Mutating a minibinder against an Actinomyces response regulatory protein

The target is a response regulatory domain-containing protein from Actinomyces.

Target sequence: MTSAPESDSVELLVFSDDSDTRQQVIEAVGRRPDKGLPRVTWFECATAEAVRLALKENPNRFAALVFDSEVKKFGGMGLAHELLTEMDSRPAVVMLTARPQDGWLSAWAHADAVVSRPLDPVAVAHAVAQAMRKQLAK

Starting minibinder: NNFFETEEEKEEVKDEILDILSEIYDILADKAQEVHEAFKKEVEENGDKKKIKKLKKEMKKLKAEIDRVLDAEIIVERQ

Modelled complex:
Amino acid sequence: MTSAPESDSVELLVFSDDSDTRQQVIEAVGRRPDKGLPRVTWFECATAEAVRLALKENPNRFAALVFDSEVKKFGGMGLAHELLTEMDSRPAVVMLTARPQDGWLSAWAHADAVVSRPLDPVAVAHAVAQAMRKQLAK
Amino acid sequence: NNFFETEEEKEEVKDEILDILSEIYDILADKAQEVHEAFKKEVEENGDKKKIKKLKKEMKKLKAEIDRVLDAEIIVERQ
Repeated sequence: MTSAPESDSVELLVFSDDSDTRQQVIEAVGRRPDKGLPRVTWFECATAEAVRLALKENPNRFAALVFDSEVKKFGGMGLAHELLTEMDSRPAVVMLTARPQDGWLSAWAHADAVVSRPLDPVAVAHAVAQAMRKQLAK
Repeated sequence: NNFFETEEEKEEVKDEILDILSEIYDILADKAQEVHEAFKKEVEENGDKKKIKKLKKEMKKLKAEIDRVLDAEIIVERQ
């Protein structure tokens, strides 16, 4: 029996081609998204290939994924859909969307939590916490 | 056969196809939002069960079309 969890820290992934968006997510979550959850560290991806590579290397690496639906050419919606079809157990996904009325059906169907822009830090932290709880309960 | 021009041409075509698929996705998502708004309004105001059922069917159809577009994007992007 270990005296403490070897990680009071879990890794999260954030995918966006916009570095300001990635930073907003990281800052919104801070050290912990919620008092009852572990501390977080971040793996930042600007491309879908970086996400694919990280998950291929270790599918269980992340306690949640944060995807930006606004990534140019191939965004978070397509990637979330791809991972659902290719993985036995996809990590829980928070989807960042453009506006509440834009594509709600697709975001709802492909994500475990959704945050519409503008990215309210409280809403982001809440959505990340929700996704982490879903993932860690597995 | 050496393929530098082929690879560059492939990347340009890929980008063009992804742009088109993104536009189609946007059109379908906008339609889905319109149908969703009509569904909510019908539920809240009239409650006509035939209309509600028809709107649910239309939303499911649009979702399937969106999924097919996303499937196509995945195929193209991974080329």

Every structure and binding effect here is computed rather than measured.

Binder D67, in the second helix, rests against target H81 and hydrogen-bonds to target H110. How would you rate D67→M: helps, hurts, or neutral?

Result: It hurts predicted binding, and the starting sequence remains the working design. No reliable bound arrangement emerges. Perhaps, in these surroundings, methionine finds too little nonpolar contact to repay the loss of an acid.

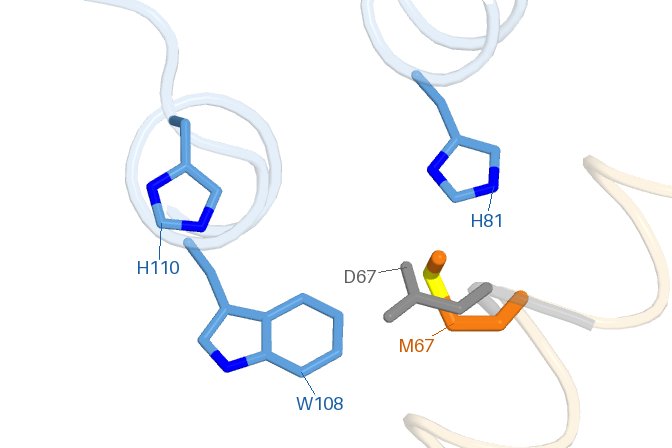
D67→M beside target H81, W108 and H110, with the old side chain gray, the new one orange and target residues blue. These views use one predicted model apiece and draw its polar contacts as dashes; the text goes by what most predictions agree on, which may be fewer bonds.

Take the same aspartate, beside target H81 and H110. Is D67→E harmful or helpful to the complex?

Result: Neither; it is predicted to be roughly neutral and is not kept. Glutamate only grazes target H81, binder L70 loses target H110, and binder D19 meets target K73. The hydrogen bond to H110 also goes, suggesting it is dispensable.

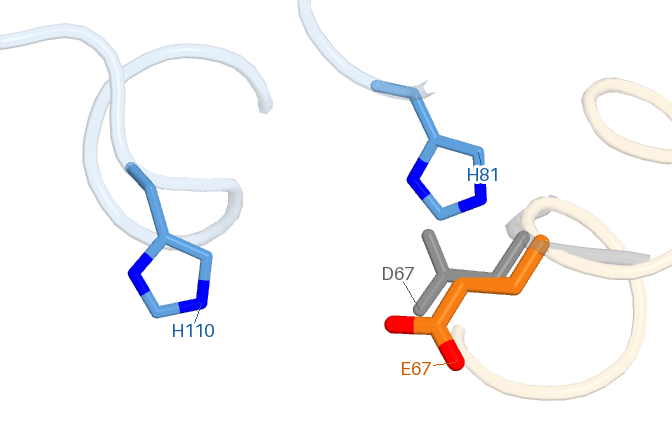
D67→E with target H81 and H110.

Binder L18, in the first helix, touches target K73. Binder E77, in the second, forms a salt bridge with target R52 and lies against target F74. Is L18→H/E77→W likely to gain or lose affinity?

Result: It is expected to lose affinity. Its placement is uncertain; removing the salt bridge or making the leucine site polar could each be responsible.

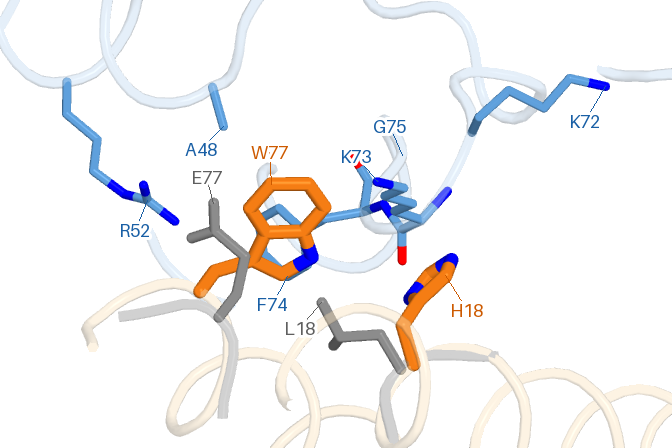
L18→H/E77→W laid onto the earlier design's pose, near target R52, K73 and F74.

Binder L70, in the second helix, sits against target H81 and H110. Would you expect L70→Q to keep, gain or lose binding?

Result: A large loss is predicted, with no convincing complex. A flexible, polar amide probably makes a poor substitute where hydrophobic packing is needed.

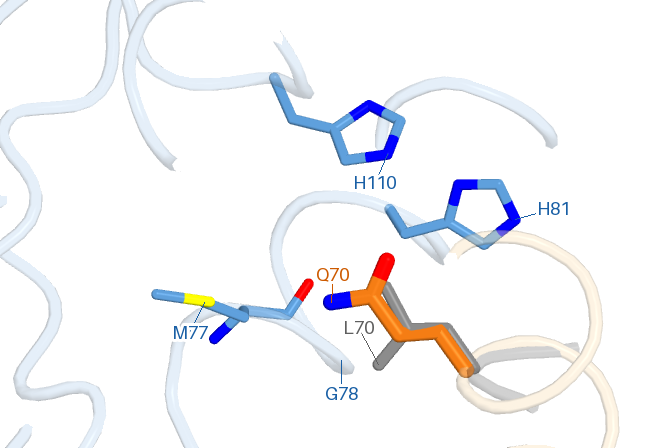
L70→Q among target M77, G78, H81 and H110.

Again binder L70 touches target H81 and H110, while binder E77 meets target R52 and F74. Does L70→W/E77→D help, hurt, or change nothing?

Result: It greatly helps predicted binding and becomes the working design. W70 spreads across target M77, G78, H81, W108 and A109, while D77 retains the glutamate's contacts. Binder M59 and I66 also reach target W108. The broad indole plausibly fills space left by the small glycine and alanine, though the two mutations cannot be credited separately.

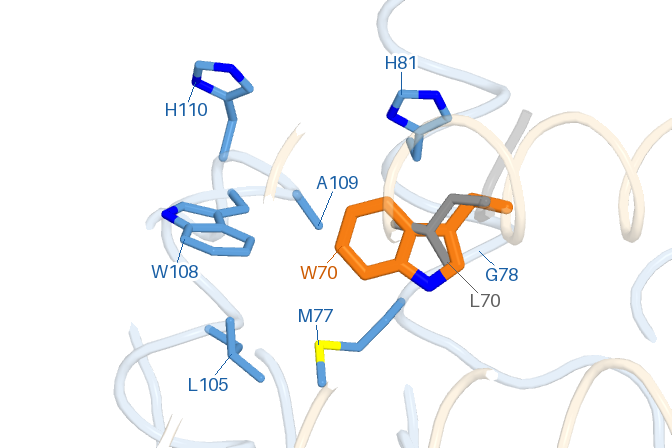
L70→W among target M77, G78, H81, W108 and A109.

Binder E73, in the second helix, leans on target F74. Is E73→D harmful or helpful?

Result: Very harmful in the prediction, which leaves the binding position unresolved. The charge is unchanged, so the likely cost is shorter reach toward the ring, or aspartate's weaker preference for helices.

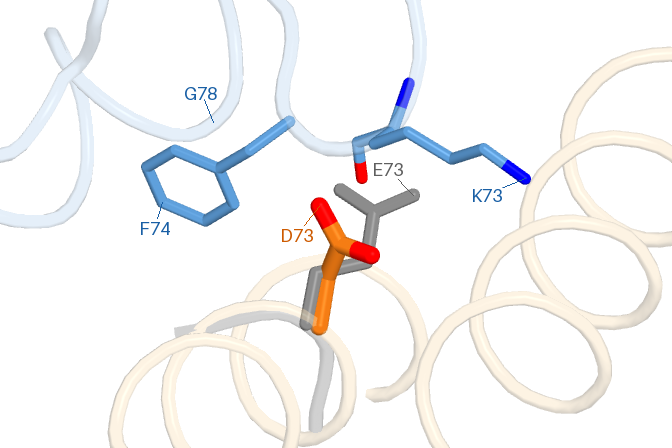
E73→D near target K73, F74 and G78.

Binder D26, in the first helix, forms a salt bridge with target R99, and binder D71, in the second, hydrogen-bonds to target H81. Is affinity likely to rise or fall with D26→N/D71→T?

Result: Predicted affinity falls sharply, and no dependable complex appears. Each mutation removes an acid from a polar pairing, and either could account for the loss.

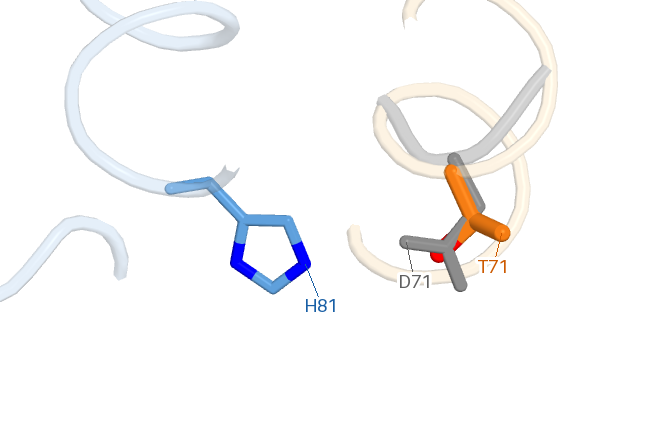
D71→T beside target H81.

Return to binder E73, lying against target F74. Should E73→P keep, gain or lose binding?

Result: It is expected to lose binding heavily, and cannot be placed with confidence. Proline lacks the backbone NH that a helix uses for hydrogen bonding, so it probably distorts this segment as well as shortening the side chain.

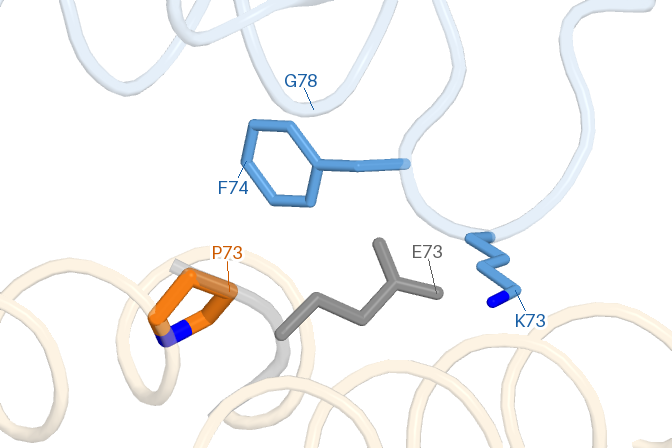
E73→P near target K73, F74 and G78.

Binder D77 pairs its charge with target R52 and touches target F74. How would you rate D77→N: helps, hurts, or neutral?

Result: It badly hurts predicted binding, leaving no trustworthy arrangement. Asparagine has nearly the same shape but no charge, so the lost salt bridge is probably part of the cause.

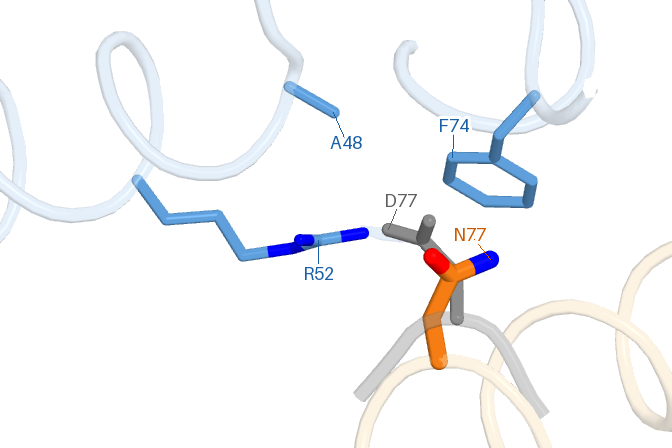
D77→N with target A48, R52 and F74.

Binder A32, in the first helix, nestles against target W104. Is A32→S harmful or helpful to the complex?

Result: Very harmful, as modelled. Serine touches target W108 instead. Target K73 switches its salt bridge from binder D19 to D15, binder D30 loses its hydrogen bond to target Q101, and binder M59 leaves target W108. A hydroxyl may suit the aromatic surface poorly enough to shift the helix.

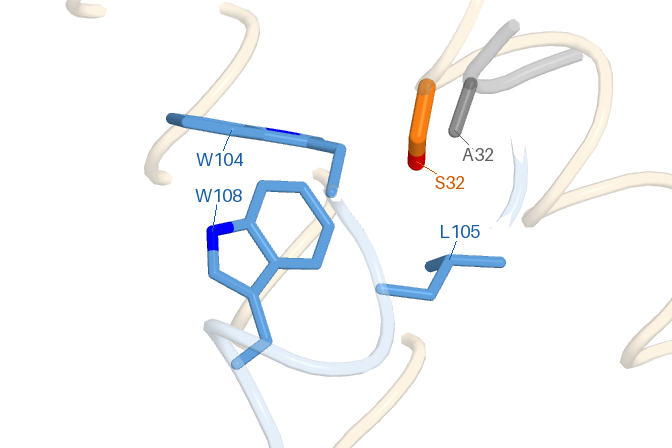
A32→S near target W104, L105 and W108.

Binder W70 covers the patch around target G78, H81 and W108, and binder D77 engages target R52 and F74. Is W70→Y/D77→W likely to gain or lose affinity?

Result: A large loss of affinity is predicted, without a settled binding geometry. Tyrosine offers a smaller ring and tryptophan cannot form the salt bridge; either or both may matter.

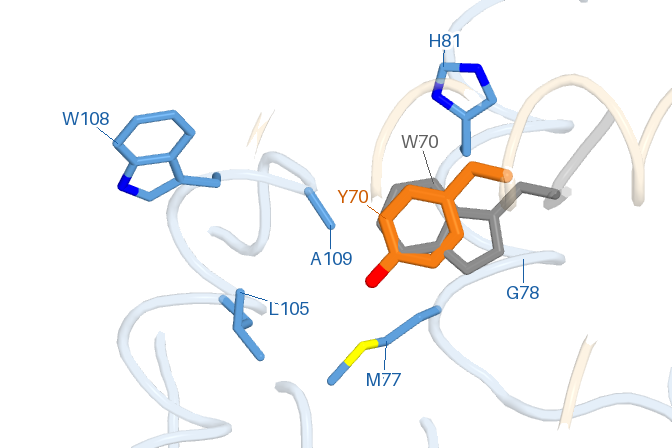
W70→Y among target M77, G78, H81 and W108.

Binder R78, at the end of the second helix, forms salt bridges with target E82 and E86 but also touches the positively charged target R52. Would you expect R78→Y to keep, gain or lose binding?

Result: It is expected to lose a great deal. Tyrosine contacts and hydrogen-bonds to target R52 and E82, but the salt bridges vanish, which probably outweighs any relief from repulsion. The first helix adjusts too: binder D15 replaces D19 in pairing with target K73, binder D30 releases target Q101, and binder A32 and Q33 gain packing against target W108 and W104, respectively.

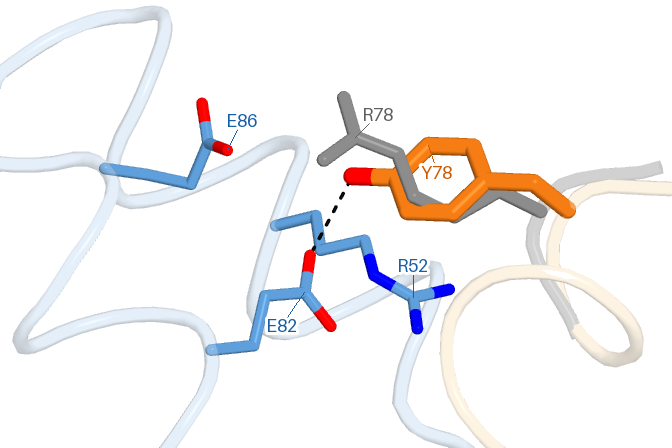
R78→Y with target R52, E82 and E86.

Binder K63, in the second helix, lies along target W108. Does K63→L help, hurt, or make no difference?

Result: It severely hurts computed binding, and the docking is uncertain. Lysine can offer an aromatic ring both a long hydrocarbon stem and a positive tip, a combination that branched leucine presumably cannot replace.

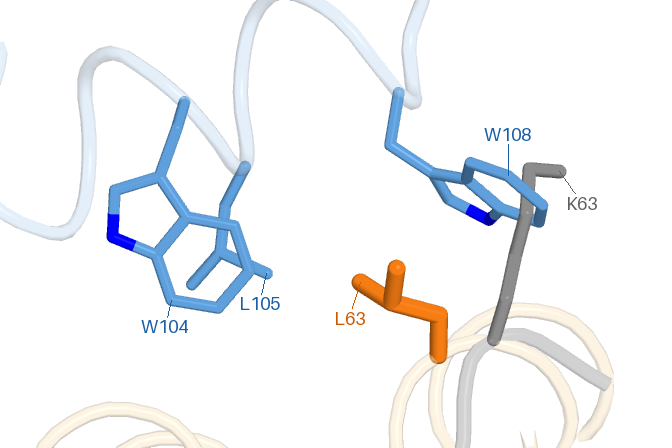
K63→L near target W104, L105 and W108.

Consider binder E73 and its contact with target F74 once more. Is E73→I harmful or helpful?

Result: Very harmful by prediction, with no credible complex to inspect. Since aspartate, proline and isoleucine all fare poorly, the site seems to favor glutamate's combination of length, charge and helix compatibility.

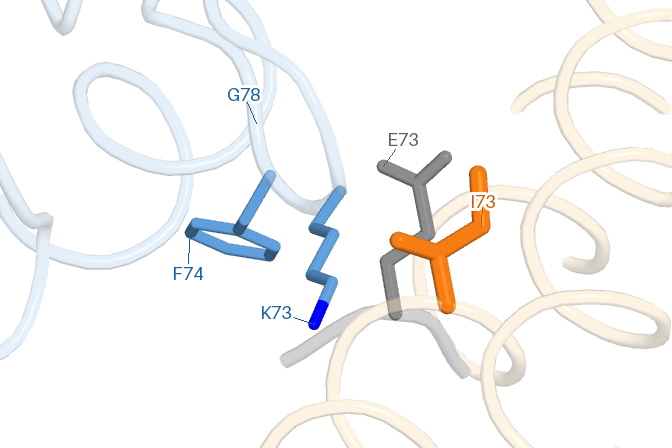
E73→I near target K73, F74 and G78.

Next door, binder I74 touches target F74 and E82. Is I74→S likely to gain or lose affinity?

Result: It is predicted to gain affinity, and S74 joins W70 and D77 in the working design. Serine keeps those contacts and adds a hydrogen bond to target E82, against which binder R78 now also settles. A small hydroxyl probably suits this acidic neighbor better than a bulky hydrocarbon does.

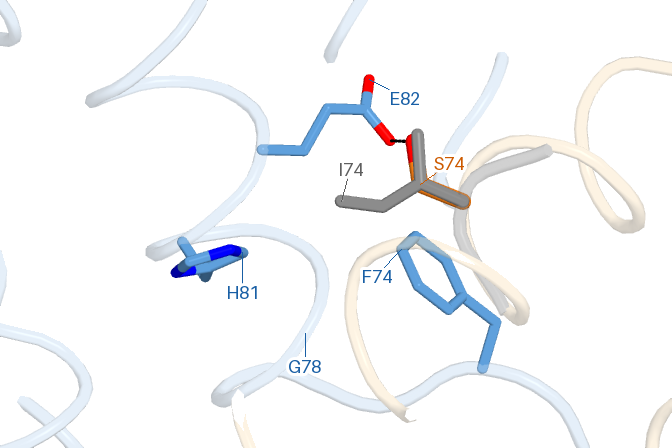
I74→S with target F74, G78, H81 and E82.

Binder H36, in the first helix, rests on target W104. Should H36→W keep, gain or lose binding?

Result: It is expected to lose binding. Tryptophan still touches target W104 and finds no new partner, so the contacts do not explain the decline.

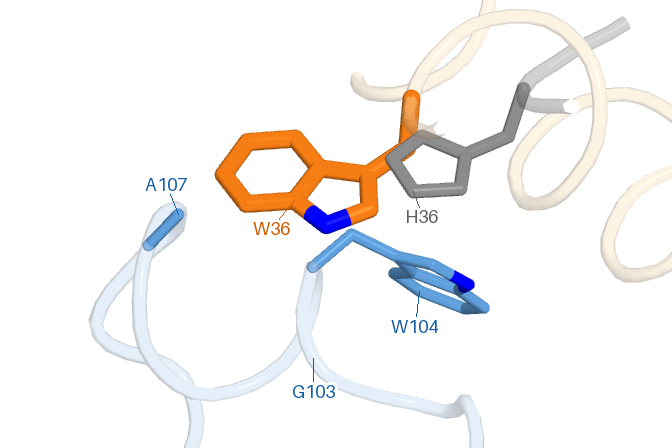
H36→W beside target G103, W104 and A107.

Binder D19, in the first helix, forms a salt bridge with target K73, while binder D77 pairs with target R52 and touches target F74. How would you rate D19→L/D77→S: helps, hurts, or neutral?

Result: It hurts predicted binding. L19 makes no lasting contact, while S77 hydrogen-bonds to target R52 and stays against F74. Lost charge pairing is the likely cost. Serine's hydrogen bond may explain why the drop is milder than with asparagine, though the designs differ elsewhere too.

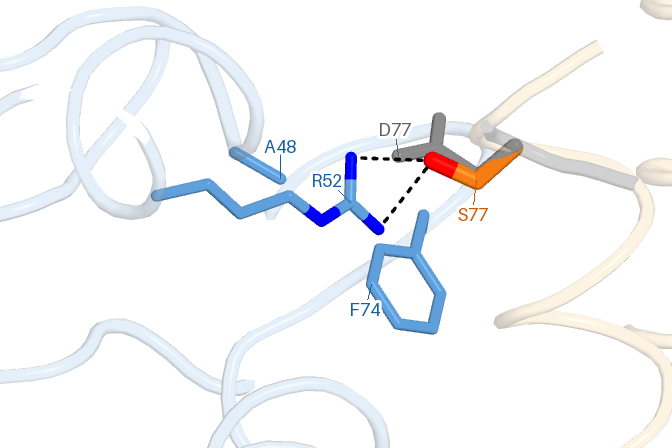
D77→S with target A48, R52 and F74.

Binder I66, in the second helix, has been in contact with target W108. Is I66→Y harmful or helpful to the complex?

Result: Very harmful, as computed, even though tyrosine reaches target L105 as well as W108. The contacts give no clear reason, though the larger ring may crowd the interface.

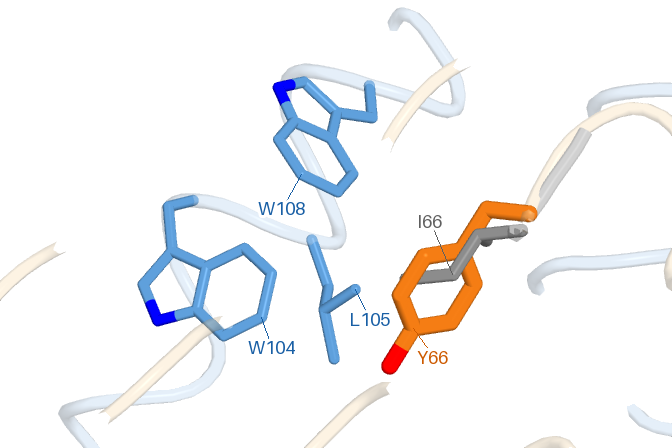
I66→Y near target W104, L105 and W108.

In the present working design, binder D67 touches only target H81. Is D67→M likely to gain or lose affinity here?

Result: It is predicted to gain affinity and is kept. Methionine spans target H81 and W108, and binder Y25 gains contact with target L105. The same mutation set back the starting design. Plausibly, with W70 now a helical turn away and also against target W108, methionine has a continuous nonpolar patch to join.

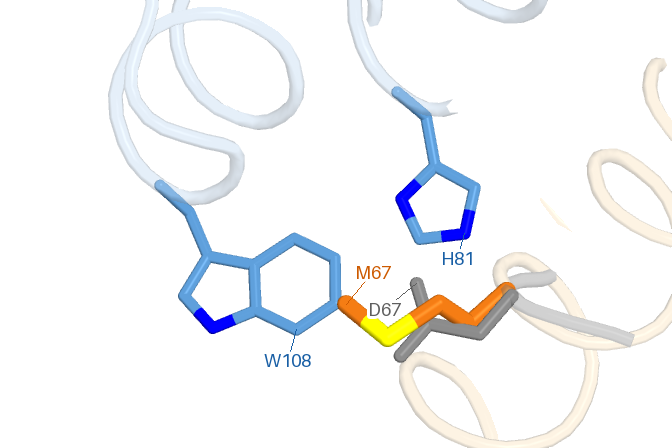
D67→M with target H81 and W108.

The best design overall carries D67→M/L70→W/I74→S/E77→D. It is predicted to bind far better than the start, with a confidently modelled interface.

Final sequence: NNFFETEEEKEEVKDEILDILSEIYDILADKAQEVHEAFKKEVEENGDKKKIKKLKKEMKKLKAEIMRVWDAESIVDRQ

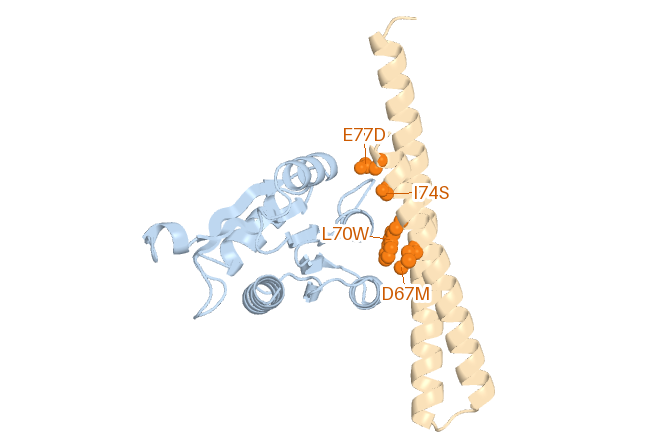
The whole final complex, with the target pale blue, the binder pale orange and side chains that differ from the start as orange spheres.

What, then, does this target want? The predictions favor a hydrophobic center on the binder's second helix: tryptophan at 70 over target M77, G78, H81, W108 and A109, with methionine at 67 once the other mutations are present. Around target W104, L105 and W108, they favor keeping the binder's small A32, its H36 and I66, and its long, charged K63.

Around that center, they favor matched polar side chains: binder E73 along target F74, a small hydrogen-bond donor at 74 for target E82, an acid at 77 for target R52, and arginine at 78 for target E82 and E86. Binder acids D19, D26 and D71, facing target K73, R99 and H81, also seem worth keeping, although each is changed only alongside another mutation.

The predictions discourage removing salt bridges, putting serine at binder position 32 or glutamine at 70, replacing binder E73, and adding aromatic bulk at 36, 66 or 78. Position 67 shows that a rejected mutation can deserve another look after its neighbors change.